The target, ribonuclease VapC from Pseudomonadota: MLIDTDVLIWMTRGHAAAAARLQLISPWRISAVTYIELVQGCRDKQELKRIKQGLAQCDTCIVPVTASISARAMDLVDIYALSHNMQLGDALIAATALEHGNTVLTANAKHFGPVDGLRIELFTP

The starting binder, a nanobody: QLQLVESGGGLVQAGGSMRLSCAASRNIRNNEIGWHRQAPGKQRELVAKILFDSTDYADSVKGRFTISRDNTKNTVYLQMNSLKVEDTAVYYCAAWGLLGEPDYWGQGTQVTVSS

Here is the predicted structure of the unmutated complex.
Amino acid sequence: MLIDTDVLIWMTRGHAAAAARLQLISPWRISAVTYIELVQGCRDKQELKRIKQGLAQCDTCIVPVTASISARAMDLVDIYALSHNMQLGDALIAATALEHGNTVLTANAKHFGPVDGLRIELFTP
Amino acid sequence: QLQLVESGGGLVQAGGSMRLSCAASRNIRNNEIGWHRQAPGKQRELVAKILFDSTDYADSVKGRFTISRDNTKNTVYLQMNSLKVEDTAVYYCAAWGLLGEPDYWGQGTQVTVSS
């Protein structure tokens, strides 16, 4: 299971159902893109420290953007950027999930819906 | 540091409409953003909030107010329809970080609804 950024943000905002769903996953797997997006959402270094501690407590595996994942993301945007307005972060997350055979847990299926061969589990907040 | 600037307030007749804007100084696509209001002599109350495509409204404004966002402009809007005199207040834009209570606040914009 590759956890999308939005599900983690719902949990950090105190959404009980997001926390309950994420508790059923061990270990957590996230893209390096998701890690970067969490940092960008932090208000200060103290909040960043708390987020990093939480990720460590959940044995979070941060999946790097490898050369192969980068190439897959380029192929995805060639297909979907103009037709479906695919964004950089979504392309890299989708490419990561495809490469590793992960289902993406996401709160917004429209981020990934057009991608052939990608498995999605929808989290409804 | 995140700065929030509200605009669009003013005087409007009851039954009228008004749109408030909240412009952010940086990307807010992953932040929860909300509108609060404070009427004279009352406590500040949440009116509406948005996170991604999910919205939530105070019961007193459901069906009349709509919160929306334009991430390309780092802007959040509050469309207020069927305005009532009791909607008269200073309206504040607020942003949350990932954890805790909102701590980024705008200076507020006055909305006055006349009968």
């Amino acid at each position: 299971m590759l956890i999308d950024t939005d599900v983690l943000i719902w949990m950090t905002r105190g959404h009980a159902a997001a926390a309950a769903r994420l508790q059923l996953i061990s270990p957590w797997r996230i893209s390096a893109v998701t890690y970067i997006e969490l940092v960008q959402g932090c208000r200060d270094k103290q909040e960043l420290k708390r987020i990093k501690q939480g990720l460590a407590q959940c044995d979070t595996c941060i999946v790097p953007v490898t050369a192969s994942i980068s190439a897959r993301a380029m192929d995805l945007v060639d297909i979907y950027a103009l037709s479906h307005n695919m964004q950089l972060g979504d392309a890299l997350i989708a490419a990561t999930a495809l490469e590793h055979g992960n289902t993406v847990l996401t709160a917004n299926a429209k981020h990934f819906g057009p991608v052939d061969g990608l498995r999605i589990e929808l989290f409804t907040p | 540091q995140l700065q929030l600037v509200e605009s669009g307030g003013g005087l409007v007749q009851a039954g009228g409409s008004m749109r408030l804007s909240c412009a952010a100084s940086r990307n807010i696509r992953n932040n929860e953003i909300g509108w609060h209001r404070q009427a004279p002599g009352k406590q500040r109350e949440l009116v509406a909030k948005i996170l991604f495509d999910s919205t939530d409204y105070a019961d007193s404004v459901k069906g009349r107010f709509t919160i929306s966002r334009d991430n390309t402009k780092n802007t959040v809007y509050l469309q207020m329809n069927s305005l009532k005199v009791e909607d008269t207040a200073v309206y504040y834009c607020a942003a949350w970080g990932l954890l805790g209570e909102p701590d980024y606040w705008g200076q507020g914009t006055q909305v006055t609804v006349s009968s």

The site is mostly helical, combining hydrophobic target residues (Ile9, Trp10, Leu38, Ile51) with polar Thr12 and charged Arg13, Glu37, Glu47 and Arg50. A loop adds Arg43. The binder's CDR1 and CDR2 loops meet the Ile9 side, while CDR3 reaches toward Glu47. Numbering is sequential along each chain, not by an antibody scheme.

All structures and binding verdicts here are computed, not measured. Each mutant is built from and compared with the incumbent, the best design so far.

## Mutant 1

What does Leu99Phe do in CDR3?

Prediction: It is beneficial and becomes the incumbent. Like leucine, phenylalanine lies against target Thr12, Glu47, Arg50 and Ile51, but its backbone now hydrogen-bonds to Arg43 as well as Glu47. The broad ring may fill this space better, although binder Leu98 loses target Leu38.

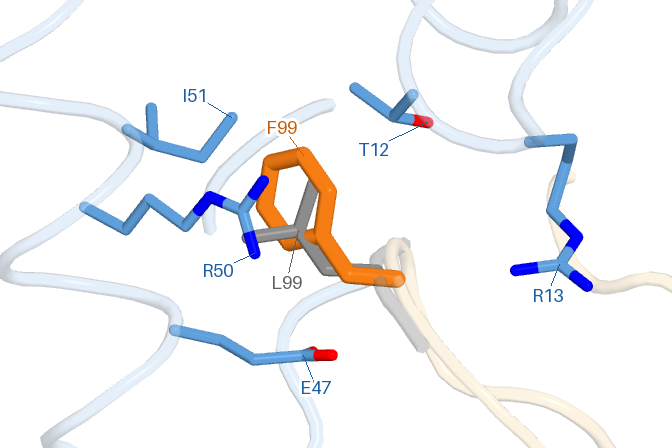
Leu99Phe near target Thr12, Glu47, Arg50 and Ile51, with the old side chain gray, the new orange and target residues blue. Throughout, dashed lines are the polar contacts of just the one model drawn; the text goes by what most predictions agree on, which may be fewer bonds.

## Mutant 2

How does Phe99Asn compare?

Prediction: The change is deleterious. Asparagine only grazes target Arg50, and neighbouring binder Leu98 loses backbone hydrogen bonds to target Thr12 and Arg13. A small polar side chain probably leaves the loop poorly supported.

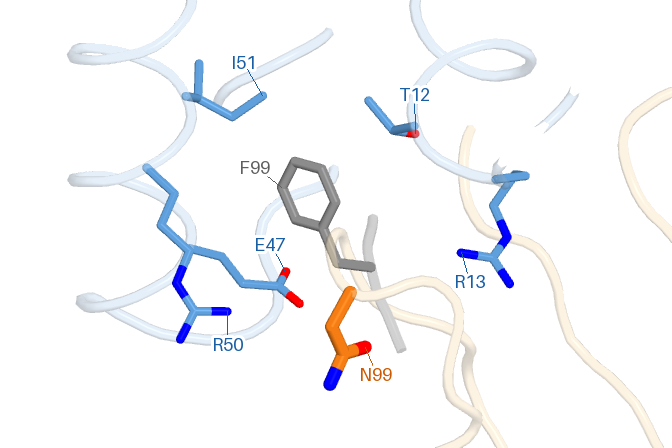
Phe99Asn near target Thr12, Arg13 and Arg50.

## Mutant 3

What about Phe99Tyr + Tyr104Asn, both in CDR3?

Prediction: The pair is beneficial and is carried forward. Tyr99 retains an aromatic ring and both backbone hydrogen bonds but loses target Ile51. Asn104 gives up tyrosine's packing and hydrogen bond with target Arg43. These losses do not explain the gain.

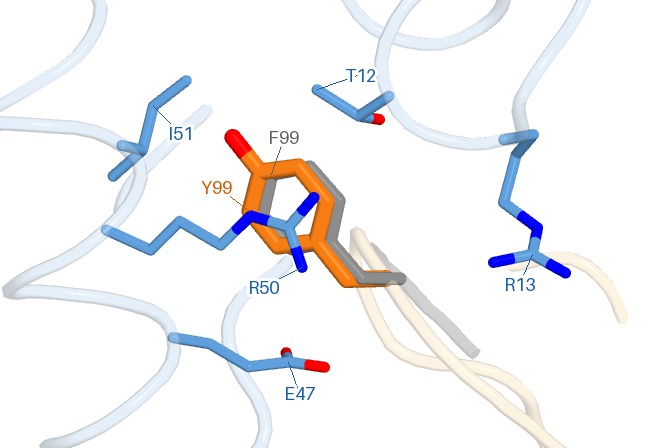
Phe99Tyr near target Thr12, Glu47, Arg50 and Ile51.

## Mutant 4

What follows from Arg29Lys + Leu51Gly + Gly97Tyr, one in each CDR?

Prediction: This mutant is strongly deleterious, with no reliable binding arrangement. Previously, Arg29 formed a salt bridge with target Glu37, and Leu51 rested against target Ile9, Trp10 and Arg13. Removing leucine could leave a gap, while tyrosine could crowd the space where Gly97 skimmed the target.

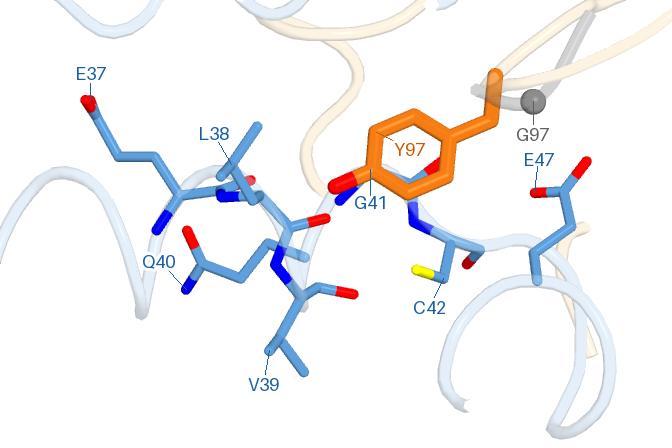
Gly97Tyr laid onto the earlier design's pose, near target Gly41, Cys42 and Glu47.

## Mutant 5

Does Ala95Gln, at the base of CDR3, matter?

Prediction: It is deleterious. Both residues merely brush target Arg43, but binder Arg29 loses its salt bridge to target Glu37, suggesting an indirect effect of the longer side chain.

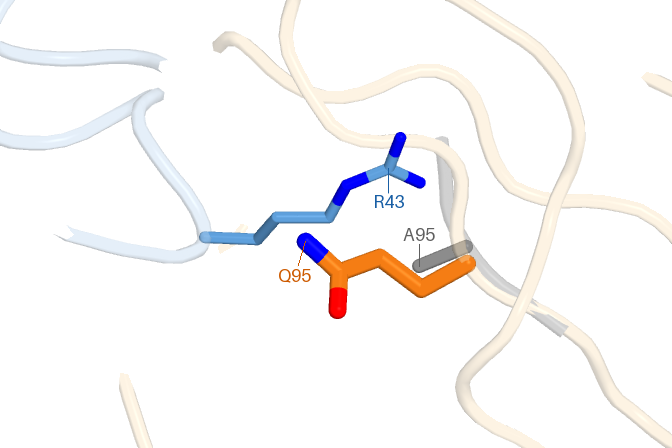
Ala95Gln beside target Arg43.

## Mutant 6

How does Asn31Leu + Glu101Trp fare?

Prediction: The pair is strongly deleterious, leaving the binder's placement uncertain. Asn31 in CDR1 lightly touched target Gly41, and the Glu101 backbone in CDR3 bonded to target Arg43. Hydrophobic replacements may suit this polar edge poorly.

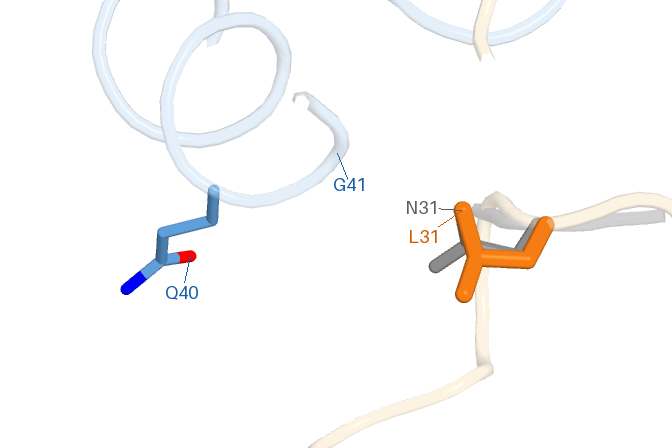
Asn31Leu near target Gln40 and Gly41.

## Mutant 7

What happens with Asn30Ser + Gly97Thr, in CDR1 and CDR3?

Prediction: The effect is strongly deleterious. Ser30 trades contact with target Ile9 for a hydrogen bond to the Glu37 backbone, and Thr97 engages target Arg43 and Glu47. However, binder Tyr99 and Glu101 lose their backbone bonds to Arg43, and binder Phe52 leaves target Trp10. The new contacts may come at the cost of the overall fit.

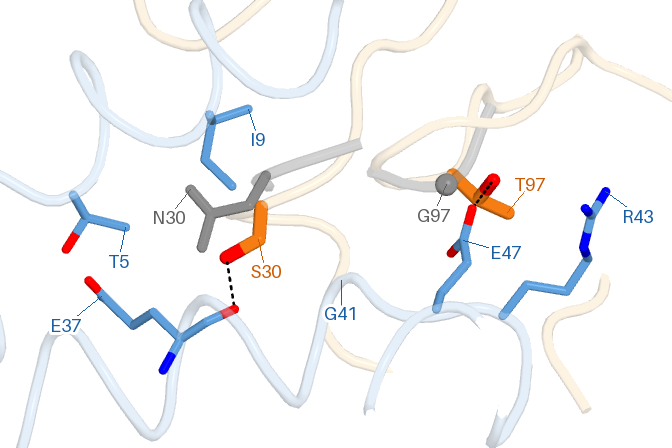
Asn30Ser + Gly97Thr near target Ile9, Glu37, Arg43 and Glu47.

## Mutant 8

And Arg26Glu + Phe52Met + Asp103Glu, across all three CDRs?

Prediction: Together they are strongly deleterious, and no dependable complex emerges. The changes reverse a peripheral charge at 26, remove the ring lying against target Asp6, Ile9 and Trp10, and lengthen the salt-bridge partner of target Arg43. Their effects cannot be separated.

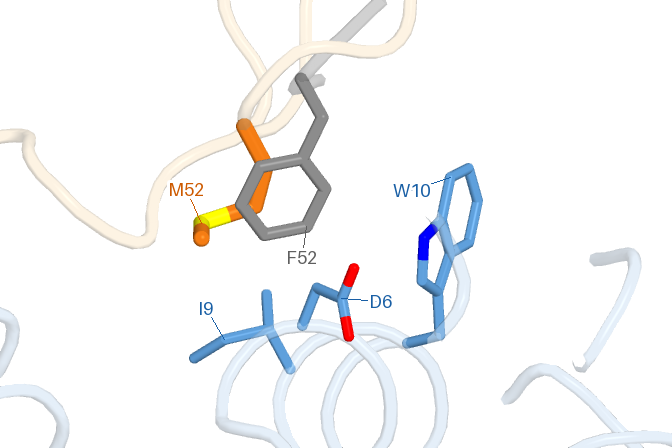
Phe52Met near target Asp6, Ile9 and Trp10.

## Mutant 9

What does Asn31Arg + Leu98His + Tyr99Phe do?

Prediction: The combination is beneficial and becomes the incumbent. His98 keeps leucine's packing against target Thr12, Gly41, Cys42 and Ile51, adds Leu38, and hydrogen-bonds through its side chain to Thr12 and the Leu38 backbone. Phe99 regains target Ile51, while Arg31 stays peripheral. Histidine's polar ring plausibly suits this partly polar pocket, though its contribution is not isolated here.

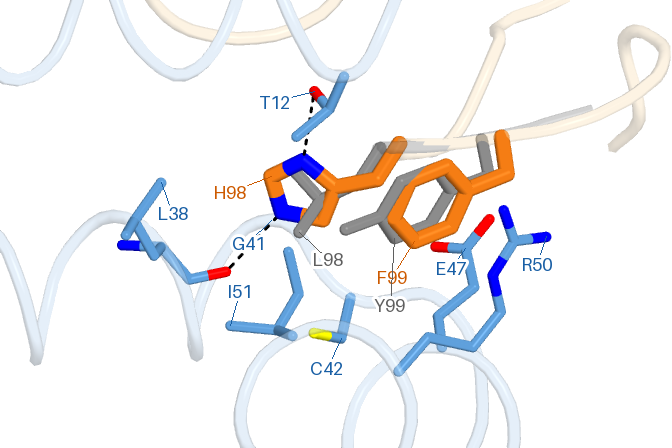
Leu98His + Tyr99Phe near target Thr12, Leu38, Gly41 and Ile51.

## Mutant 10

What is the effect of Phe99Lys?

Prediction: Lysine is strongly deleterious, and the binder cannot be placed with confidence. A flexible positive side chain replaces the ring beside target Arg50 and Ile51, probably combining charge repulsion with lost packing.

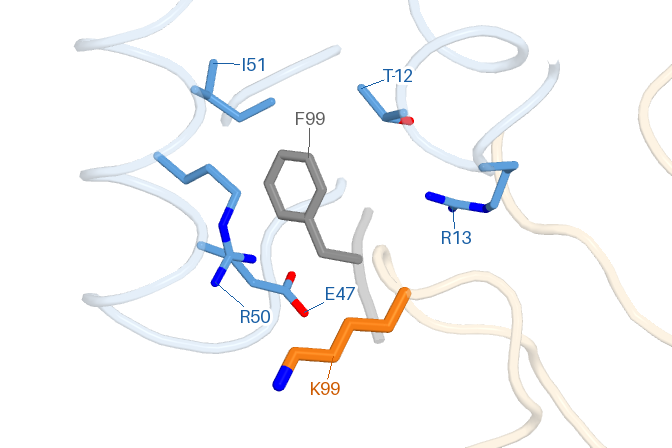
Phe99Lys near target Arg13, Glu47, Arg50 and Ile51.

## Mutant 11

How about Asn30Ser + Arg31Asn + Phe99Ser?

Prediction: This set is strongly deleterious. Ser30 and Asn31 hydrogen-bond to the target backbone at Glu37 and Gly41, but position 30 leaves target Ile9, and Ser99 hardly reaches the ring's former partners. CDR2 also sheds contacts, so lost packing seems to outweigh the new bonds.

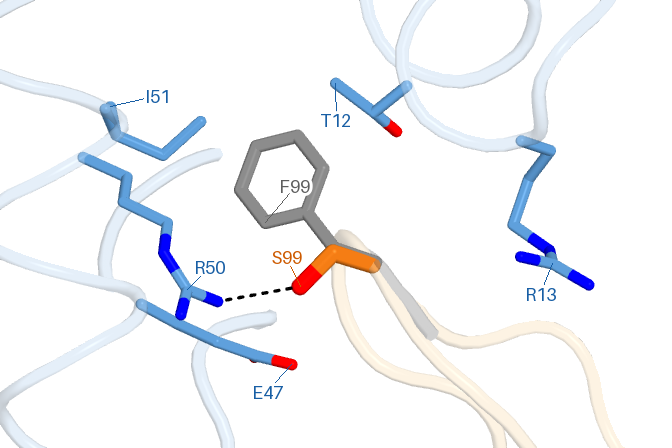
Phe99Ser near target Thr12, Glu47, Arg50 and Ile51.

## Mutant 12

What comes of Leu51Ile + Trp96Asp, in CDR2 and CDR3?

Prediction: The result is strongly deleterious. The new isoleucine keeps target Trp10 but loses Ile9 and Arg13. Asp96 replaces tryptophan's packing against target Arg13 with a salt bridge, and binder His98 loses target Thr12. Covering this arginine may matter more than giving it another acidic partner.

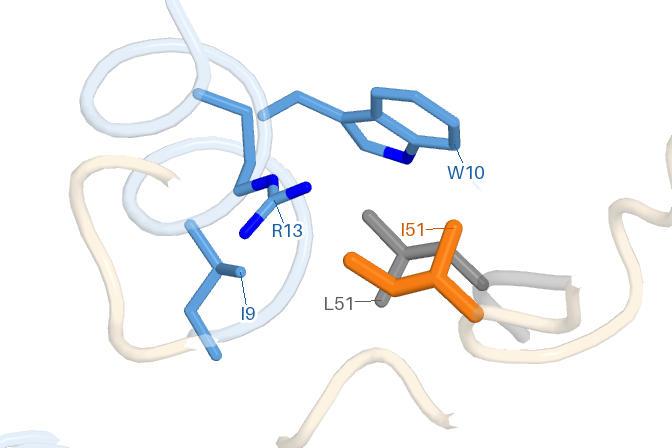
Leu51Ile near target Ile9, Trp10 and Arg13.

## Mutant 13

How does Glu32Tyr + Phe52Ile, in CDR1 and CDR2, compare?

Prediction: It is strongly deleterious and yields no trustworthy pose. The binder loses both an acid that paired with target Arg13 and the ring that covered target Asp6, Ile9 and Trp10. Either loss could be responsible.

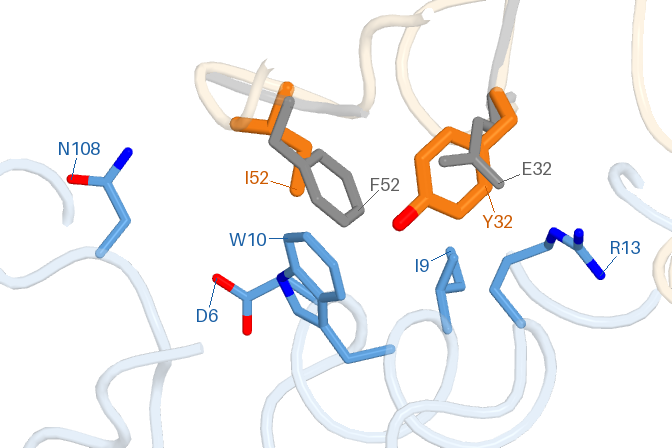
Glu32Tyr + Phe52Ile laid onto the earlier design's pose, near target Asp6, Ile9, Trp10 and Arg13.

## Mutant 14

What happens with Ser54Thr + His98Asn?

Prediction: These changes are strongly deleterious. Thr54 in CDR2 still touches target Trp10. Asn98 makes hydrogen bonds but no longer packs against target Leu38, Cys42 or Ile51, and binder Phe99 loses its bond to target Glu47. Polarity without enough bulk appears insufficient at 98.

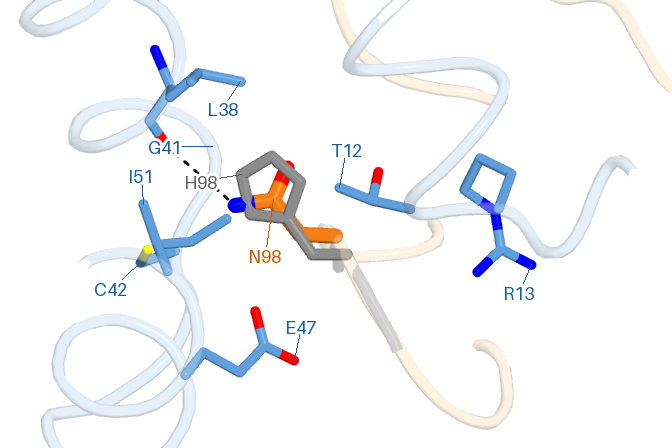
His98Asn near target Thr12, Leu38, Cys42 and Ile51.

## Mutant 15

What does the reversion Phe99Leu do?

Prediction: Returning to leucine is deleterious. The backbone bonds survive, but packing shrinks to target Arg50 alone, without Thr12, Glu47 or Ile51. This supports a space-filling role for the ring.

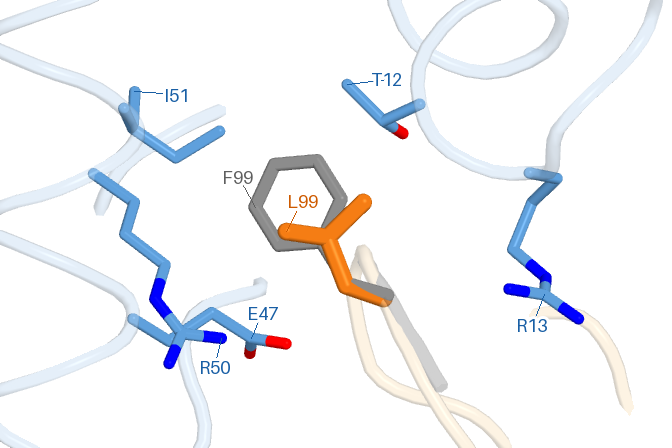
Phe99Leu near target Thr12, Glu47, Arg50 and Ile51.

## Mutant 16

How does His98Tyr fare?

Prediction: Tyrosine is deleterious here. It adds packing against target Ile9 and Glu47 but lacks histidine's hydrogen bond to Thr12, and binder Arg29 loses target Glu37. A precise polar fit may count for more than extra surface.

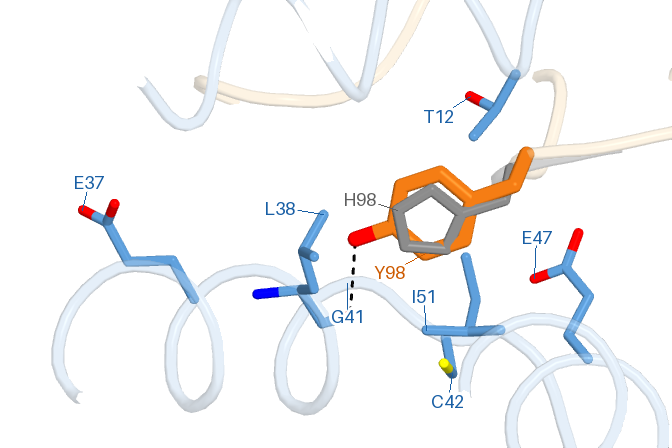
His98Tyr near target Thr12, Glu37, Leu38 and Glu47.

## Mutant 17

What about Asp53Glu + Phe99Leu?

Prediction: The pair is deleterious. Either acid at 53, in CDR2, scarcely reaches target Asn108, while Leu99 again packs only against target Arg50. Since Phe99Leu alone fares similarly, it is the likelier cause.

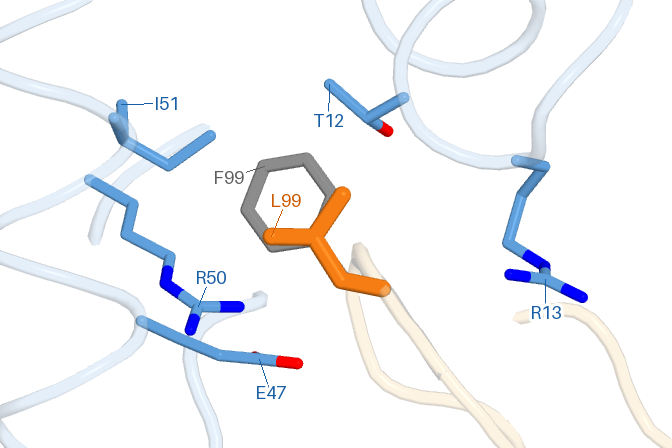
Phe99Leu near target Thr12, Glu47, Arg50 and Ile51.

## The resulting design

Mutant 9 is the best overall, predicted to be far better than the start and modelled with a confident interface. It carries Asn31Arg + Leu98His + Leu99Phe + Tyr104Asn.

Its sequence: QLQLVESGGGLVQAGGSMRLSCAASRNIRNREIGWHRQAPGKQRELVAKILFDSTDYADSVKGRFTISRDNTKNTVYLQMNSLKVEDTAVYYCAAWGHFGEPDNWGQGTQVTVSS

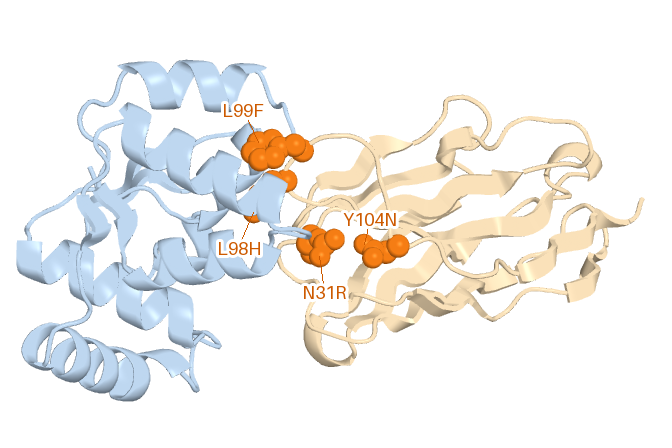
The final complex, with the target pale blue, the binder pale orange and side chains that differ from the start as orange spheres.

## What does this target want?

The predictions favor an aromatic ring at binder position 99, against target Thr12, Glu47, Arg50 and Ile51. Leucine, asparagine and especially lysine each do worse than phenylalanine. At 98 they favor histidine, which both fills the pocket by target Leu38 and hydrogen-bonds to Thr12.

The favored design also keeps hydrophobic Leu51 and Phe52 over target Ile9 and Trp10, Trp96 and acidic Glu32 at target Arg13, and basic Arg29 at target Glu37. Evidence for these positions, and for keeping Gly97 small, comes from combined changes and is less certain. The predictions disfavor glutamine at 95 and, across several mutants, giving up ring packing at the centre of the interface for new polar contacts.